Substitutions in a nanobody against a GIY-YIG nuclease superfamily protein

The target is a GIY-YIG nuclease superfamily protein from Bacteroidota.

Target sequence: MFTVYILYSHKFNQIYIGYTSDLPNRFLSHNELATKGHTIKYRPWVIAYTEEYQSKTEAIKRENYLKSTQGRKFARDIIQEKFDSPDG

Starting nanobody: QVQLQESGGGLVQPGGSLRLSCAASGFTLSNYYMYWVRQAPEKGLEWVSTIRRKGGTKYYKDSVKGRFTVSRDNAKNTLYLQMNSLKPEDAAQYYCATDLIENGRVGAYRGQGTQVTVSS

Structure prediction before any mutation:
């Protein structure tokens, strides 16, 4: 089971897109535990959206799409619908 | 059964103070970050503040920084928002919220809200 996820930082109006087989630990790493990496600069994060896949290959394909121009528009639309996004 | 219940809202004059509470049940609060959002008339949900699991790090929307203080009492499964120097633009329905993760699935939870009204 693989989860493709979108994180949102309200404070910095930033989006992060990834996938994982262990969403609880991966999210905790992004938001609290990790000491290196791009995402620590934009804490705090919330989980804006998730999708589940049985196949790692399908999860990677979806992640790549979400990182494209079209996919990032989809992500911003979800964030705007769920939250009052400053980017809107 | 997961529940969040906000309380402590009311009517205050500009410059007044209120303390909001958020009682959690059906899950262990100390395992999750918690955040406050608010909804004013004609607007969507607006993020106000976030607090990490142990309460050591707190984040605020710029417009409330220095006036609002988020805190948590994990032993009582309760989240708080102390609001000082309230302004008319702070008037809104206030919600506490979290994103629970169960078996790799995410559930977004928030309570019914508590109304904050600021008027002279």
């Amino acid at each position: 089971m693989f989860t493709v996820y979108i994180l949102y930082s309200h404070k910095f109006n930033q989006i992060y897109i990834g996938y994982t087989s262990d969403l609880p630990n991966r999210f905790l790493s992004h938001n609290e535990l990790a000491t290196k990496g791009h995402t620590i600069k934009y804490r705090p994060w919330v989980i804006a959206y998730t999708e589940e896949y049985q196949s790692k290959t399908e999860a990677i394909k979806r992640e790549n799409y979400l990182k494209s121009t079209q996919g990032r528009k989809f992500a911003r639309d979800i964030i705007q619908e769920k939250f009052d996004s400053p980017d809107g | 059964q997961v529940q969040l219940q906000e309380s402590g809202g009311g009517l205050v004059q500009p410059g007044g103070s209120l303390r909001l509470s958020c009682a959690a049940s059906g899950f262990t609060l100390s395992n999750y970050y918690m955040y406050w959002v608010r909804q004013a008339p004609e607007k969507g949900l607006e993020w106000v503040s976030t607090i990490r699991r142990k309460g050591g790090t707190k984040y605020y929307k710029d417009s409330v920084k220095g006036r609002f203080t988020v805190s948590r009492d994990n032993a009582k499964n309760t989240l708080y928002l102390q609001m000082n120097s309230l302004k008319p633009e702070d008037a809104a329905q206030y919600y506490c919220a979290t994103d629970l993760i169960e078996n790799g699935r995410v559930g977004a939870y928030r309570g019914q809200g508590t109304q904050v009204t600021v008027s002279s």

All structures and binding outcomes here are predictions, with no measurements behind them.

What does Tyr35→Arg/Asn103→Val, in CDR1 and CDR3, do to the starting nanobody?

Prediction: The variant ranks worse. Tyr35 originally rests against target Val46, while Asn103 only grazes target Glu52. The variant cannot be placed reliably on the target. A charge beside nonpolar Val46 may be costly, but neither substitution is tested alone.

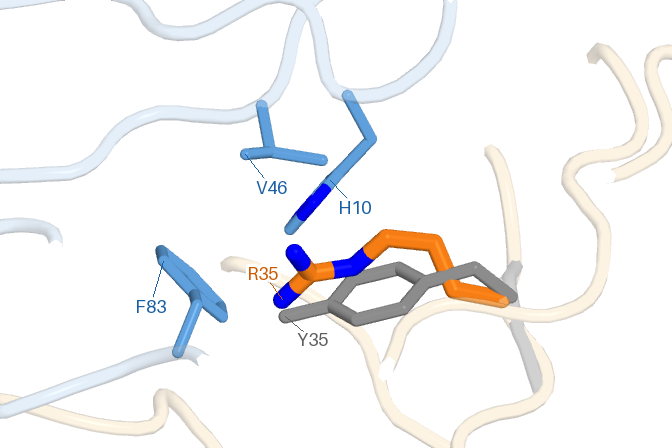
Tyr35→Arg laid onto the earlier design's pose, with the old side chain gray, the new one orange, and target His10, Val46 and Phe83 blue. In every panel, a dashed line is a polar contact in that particular model; the discussion ignores those that don't recur across predictions.

How does Arg53→Asn in CDR2 fare?

Prediction: Predicted binding is weaker. Arg53 lies against target Leu28 and Glu32, making a salt bridge and a backbone hydrogen bond to the glutamate. No dependable complex emerges with asparagine, which is neutral and probably too short to cover the same surface.

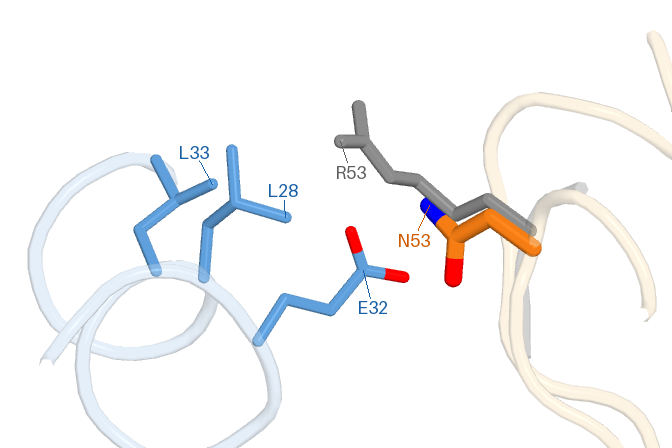
Arg53→Asn with target Leu28, Glu32 and Leu33.

What follows from Gly107→Asn in CDR3?

Prediction: This variant ranks better and becomes the current lead. Neither residue touches the target consistently, so contacts do not explain the gain. Replacing a flexible glycine might help the loop hold its shape.

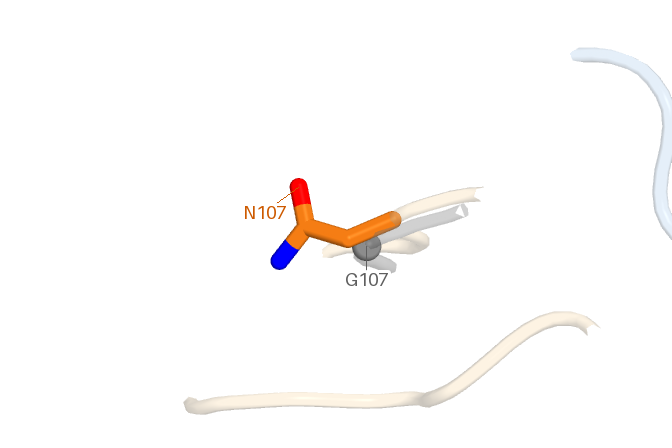
Gly107→Asn, with no target residue near enough to draw.

How does Asp99→Met in CDR3 compare with the current lead?

Prediction: It ranks lower. Asp99 forms a salt bridge with target Lys82. The variant's binding geometry is uncertain, but uncharged methionine cannot keep that pairing, a likely reason for the drop.

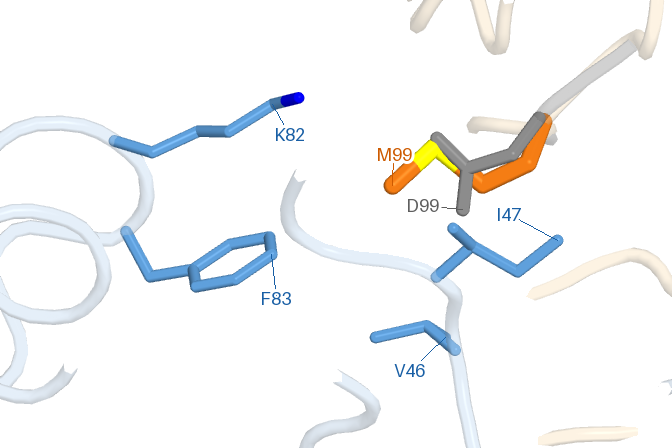
Asp99→Met with target Val46, Ile47, Lys82 and Phe83.

What is the effect of Tyr59→Leu in CDR2?

Prediction: Predicted binding is greatly reduced. The tyrosine sits against target Arg43 and Pro44, both good partners for a flat aromatic ring. Branched leucine may fit them poorly, though the model settles on no clear arrangement.

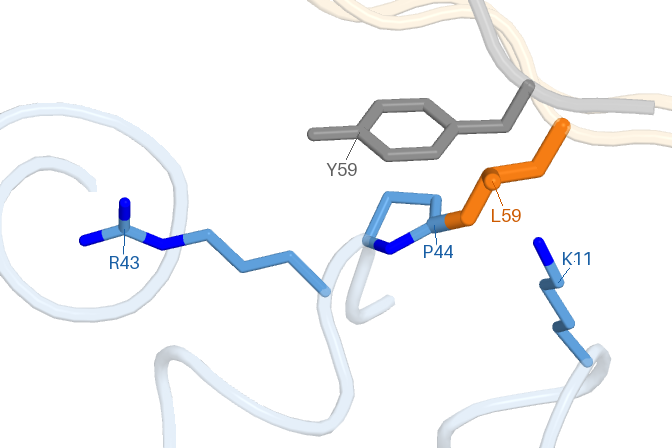
Tyr59→Leu with target Lys11, Arg43 and Pro44.

Where does Tyr33→Asn/Asp99→Gln, in CDR1 and CDR3, rank?

Prediction: It ranks lower than the current lead. Tyr33 contacts target Phe27 and Val46 and hydrogen-bonds to the Ile47 backbone, whereas Asn33 merely brushes target Asn31 and Glu32. Gln99 gives up the salt bridge to target Lys82, but meets Val46 and Ile47 and bonds to the Ile47 backbone itself. Elsewhere, binder Arg52 trades its hydrogen bond to target Asn31 for a salt bridge with Glu32, and binder Val106 loses touch with target Thr50. The new contacts apparently fail to repay the losses.

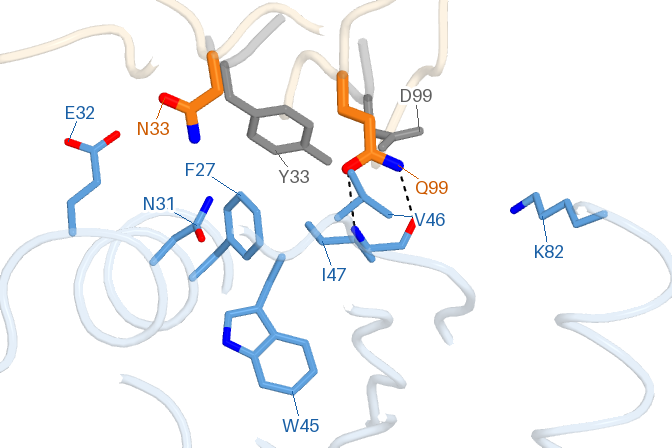
Tyr33→Asn/Asp99→Gln with target Phe27, Asn31, Glu32, Val46, Ile47 and Lys82.

What happens with Val106→Leu in CDR3?

Prediction: The predicted effect is strongly negative. Val106 nestles against target Ile47 and Thr50, and the leucine variant has no trustworthy placement. Since both side chains are hydrophobic, size or shape is probably what matters.

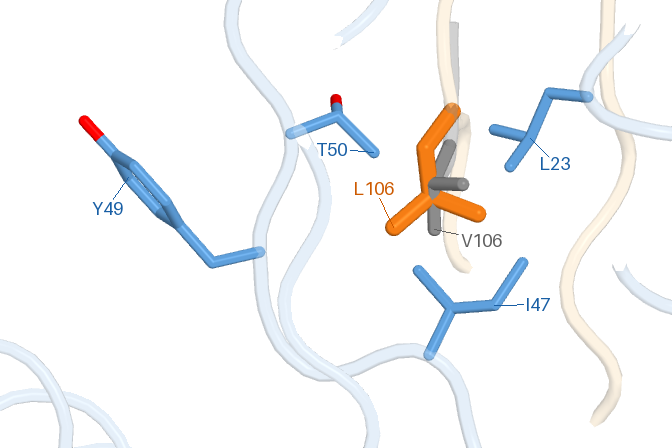
Val106→Leu with target Leu23, Ile47, Tyr49 and Thr50.

How does the nanobody respond to Asp99→Trp?

Prediction: Predicted binding is much weaker. Tryptophan removes the charge that pairs with target Lys82, and the complex is poorly defined. Its bulk may explain why the penalty exceeds that of methionine.

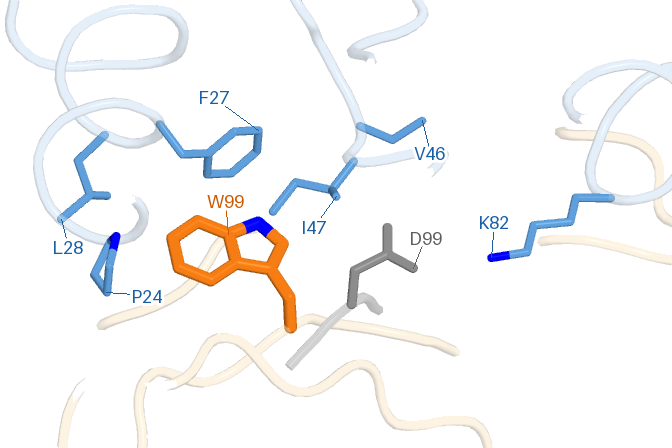
Asp99→Trp with target Phe27, Val46, Ile47 and Lys82.

What comes of Leu29→Val/Gly55→Glu, in CDR1 and CDR2?

Prediction: The pair ranks far worse. Neither original residue has a lasting target contact, and the variant gives no reliable complex, so contacts leave this unexplained. Either substitution might disturb the shape of its loop.

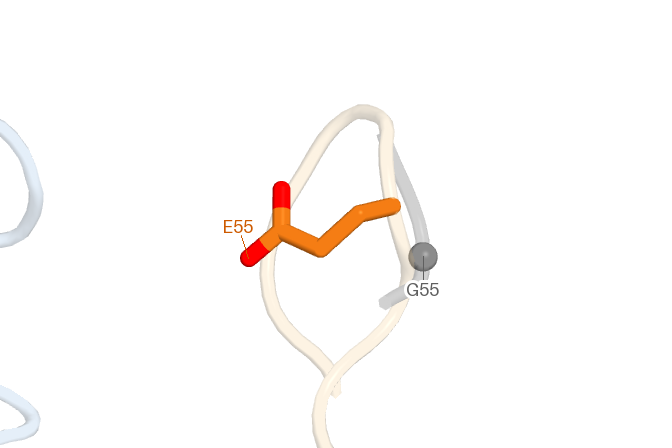
Gly55→Glu, with no target residue close enough to show.

What does Tyr59→Phe do?

Prediction: Predicted binding is reduced. Phenylalanine keeps the ring that meets target Arg43 and Pro44 and costs less than leucine, yet its placement is unsure. The hydroxyl seems to matter too, although no modelled hydrogen bond shows why.

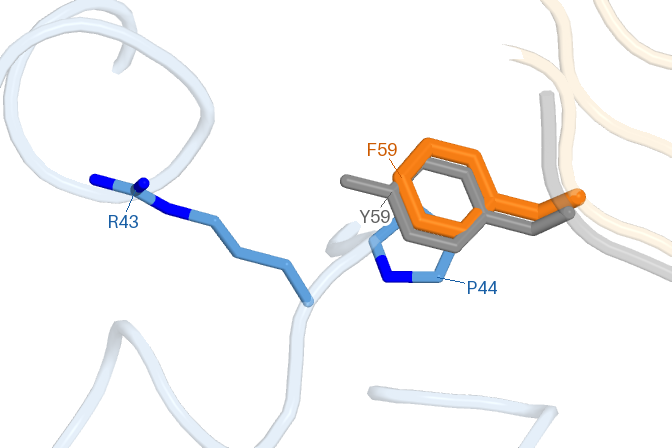
Tyr59→Phe with target Arg43 and Pro44.

How does Tyr59→Arg compare with the current lead?

Prediction: It ranks far lower. No convincing bound structure results. Arginine removes the ring from target Pro44 and would put a positive charge near target Arg43, plausibly adding repulsion to lost packing.

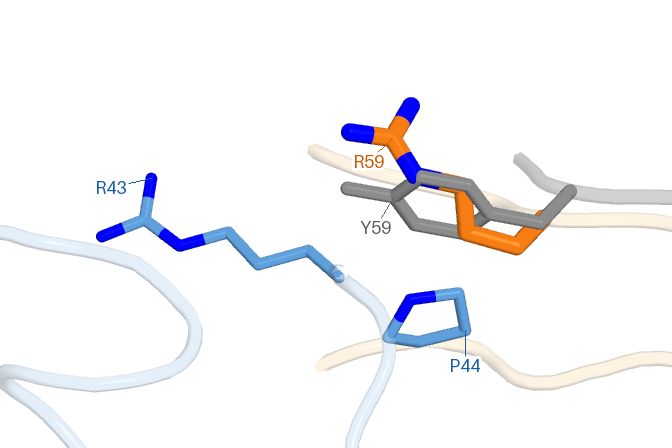
Tyr59→Arg with target Arg43 and Pro44.

What is the outcome of Tyr59→Ile/Val106→Asn?

Prediction: Predicted binding is sharply reduced. The nanobody loses its ring beside target Arg43 and Pro44, and the side chain facing target Ile47 and Thr50 turns polar. Either could hurt, but their shares cannot be separated and the new contacts are unresolved.

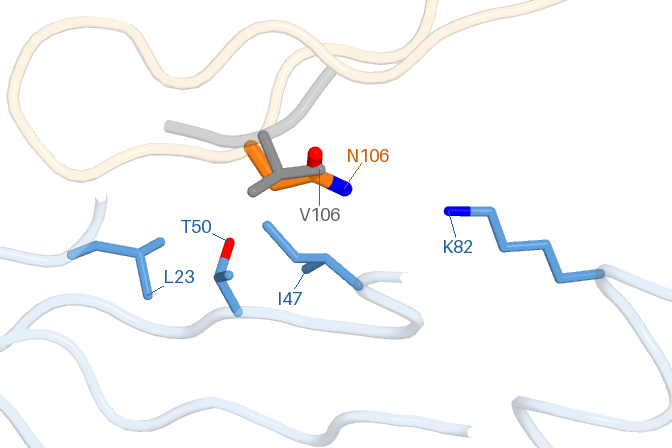
Val106→Asn with target Leu23, Ile47, Thr50 and Lys82.

How does Arg52→Tyr/Tyr59→Val, both in CDR2, fare?

Prediction: The predicted effect is negative. Tyr52 keeps the arginine's hydrogen bond to the target Asn31 backbone, leans on Pro44 instead of Glu32, and takes a like charge away from Arg43. Val59 touches target Lys11 and Pro44 but no longer Arg43. Binder Tyr33 also changes partners, losing target Val46 and the Ile47 hydrogen bond while gaining contact with Asn31 and a hydrogen bond to Glu32. That rearrangement may contribute, though it cannot be assigned to one substitution.

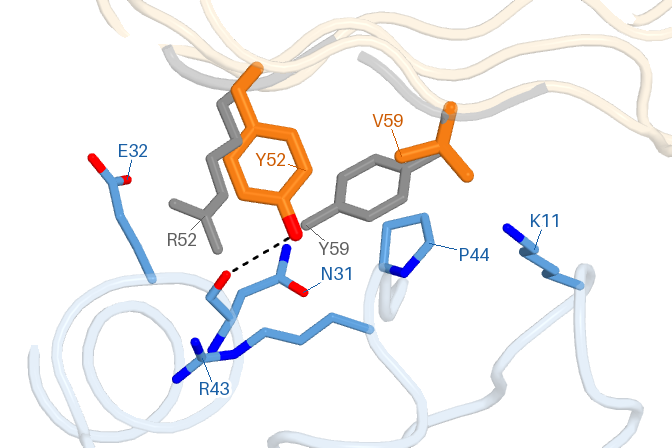
Arg52→Tyr/Tyr59→Val with target Lys11, Asn31, Glu32, Arg43 and Pro44.

What does Tyr33→Asn do on its own?

Prediction: The variant ranks far worse. Its position on the target is uncertain, and small, polar asparagine probably cannot cover target Phe27 and Val46 or reach the Ile47 backbone. The milder loss alongside Asp99→Gln suggests that Gln99 partly compensates by taking over contacts with Val46 and Ile47.

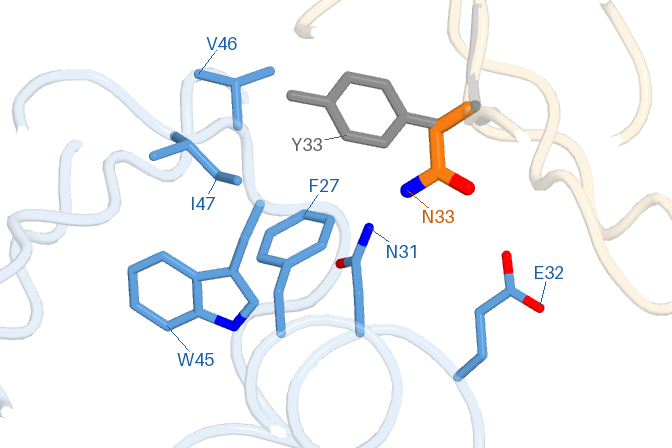
Tyr33→Asn laid onto the earlier design's pose, with target Phe27, Val46 and Ile47.

And what of Tyr33→Val?

Prediction: Predicted binding is far weaker. Valine is hydrophobic, but it is short and has no hydroxyl to offer the target Ile47 backbone. No well-defined complex appears, suggesting that nonpolar character alone cannot replace tyrosine here.

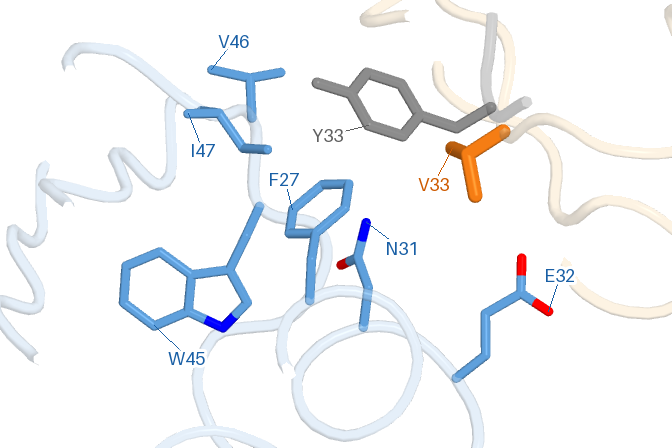
Tyr33→Val with target Phe27, Val46 and Ile47.

What is the effect of Ala108→Ser in CDR3?

Prediction: Predicted binding is improved, and Ser108 joins Asn107 in the current lead. Alanine scarcely reaches target Lys82, whereas serine hydrogen-bonds to it. Binder Val106 also gains contact with target Tyr49 and a backbone hydrogen bond to Thr50. A small hydroxyl suits the lysine's amino group and may help seat the loop.

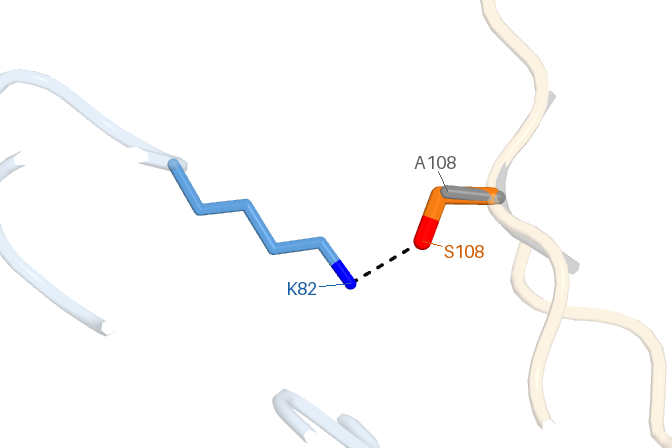
Ala108→Ser with target Lys82.

How does Arg53→Asn fare in this updated lead?

Prediction: It ranks much lower. Asn53 makes only a backbone hydrogen bond to target Glu32, giving up the salt bridge and the contact with Leu28. Losses in both backgrounds suggest that arginine's charge and length are valuable here.

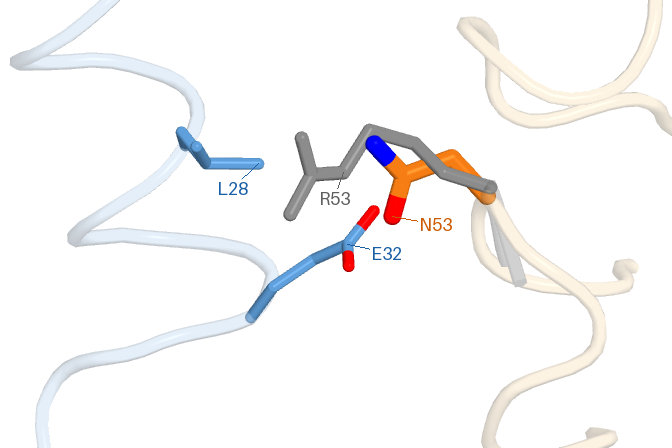
Arg53→Asn with target Leu28 and Glu32.

What follows from Asn31→Asp/Arg52→Leu, in the binder's CDR1 and CDR2?

Prediction: The predicted effect is positive, and both substitutions are kept. Binder position 31 has no stable target contact before or after. Leu52 still rests on target Glu32, losing the hydrogen bond to the target Asn31 backbone but also the positive charge near Arg43. Relief of that repulsion may outweigh the lost bond, although no variant separates the two substitutions.

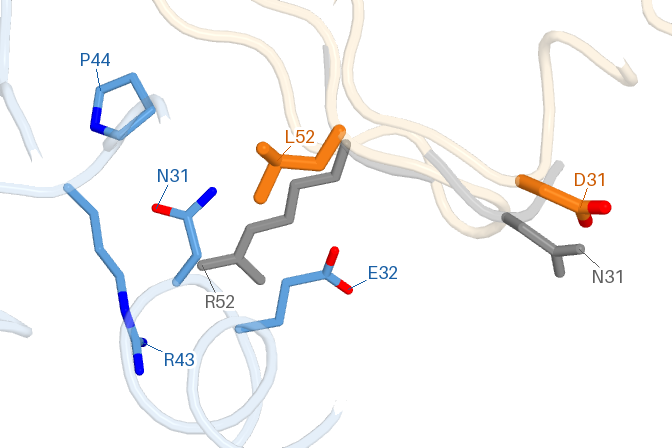
Binder Asn31→Asp/Arg52→Leu with target Asn31, Glu32, Arg43 and Pro44.

The best design overall carries Asn31→Asp/Arg52→Leu/Gly107→Asn/Ala108→Ser. It ranks far higher than the start, and its interface is predicted with confidence.

Final nanobody: QVQLQESGGGLVQPGGSLRLSCAASGFTLSDYYMYWVRQAPEKGLEWVSTILRKGGTKYYKDSVKGRFTVSRDNAKNTLYLQMNSLKPEDAAQYYCATDLIENGRVNSYRGQGTQVTVSS

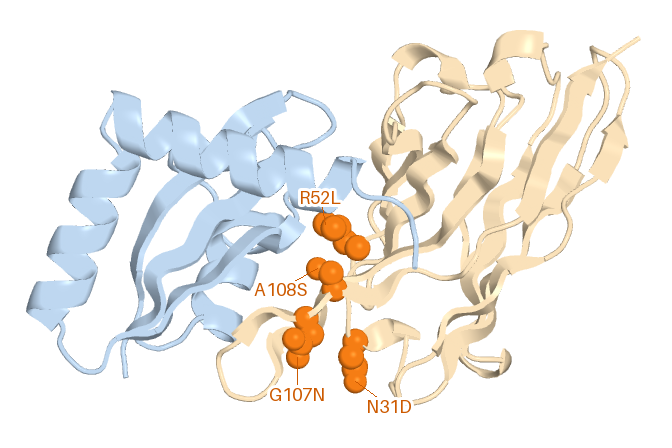
The whole final complex, with the target pale blue, the binder pale orange and the side chains that differ from the start as orange spheres.

Against this target, the predictions favor tyrosines at binder positions 33 and 59, the first meeting target Phe27, Val46 and the Ile47 backbone, the second target Arg43 and Pro44. They favor compact, nonpolar Val106 against target Ile47, Tyr49 and Thr50. Binder Tyr35 and Ile101 extend the packing around target Val46 and Ile47, though neither is varied alone.

Around these contacts, the predictions favor complementary charges and polar groups: binder Arg53 for target Glu32, and binder Asp99 and Ser108 for target Lys82. Asn107 is also preferred, as is neutral Leu52 together with Asp31. The changes to avoid are replacing Tyr33 or Tyr59, enlarging Val106, and removing the salt bridges at positions 53 and 99. Positive charge near target Arg43 is probably unhelpful too.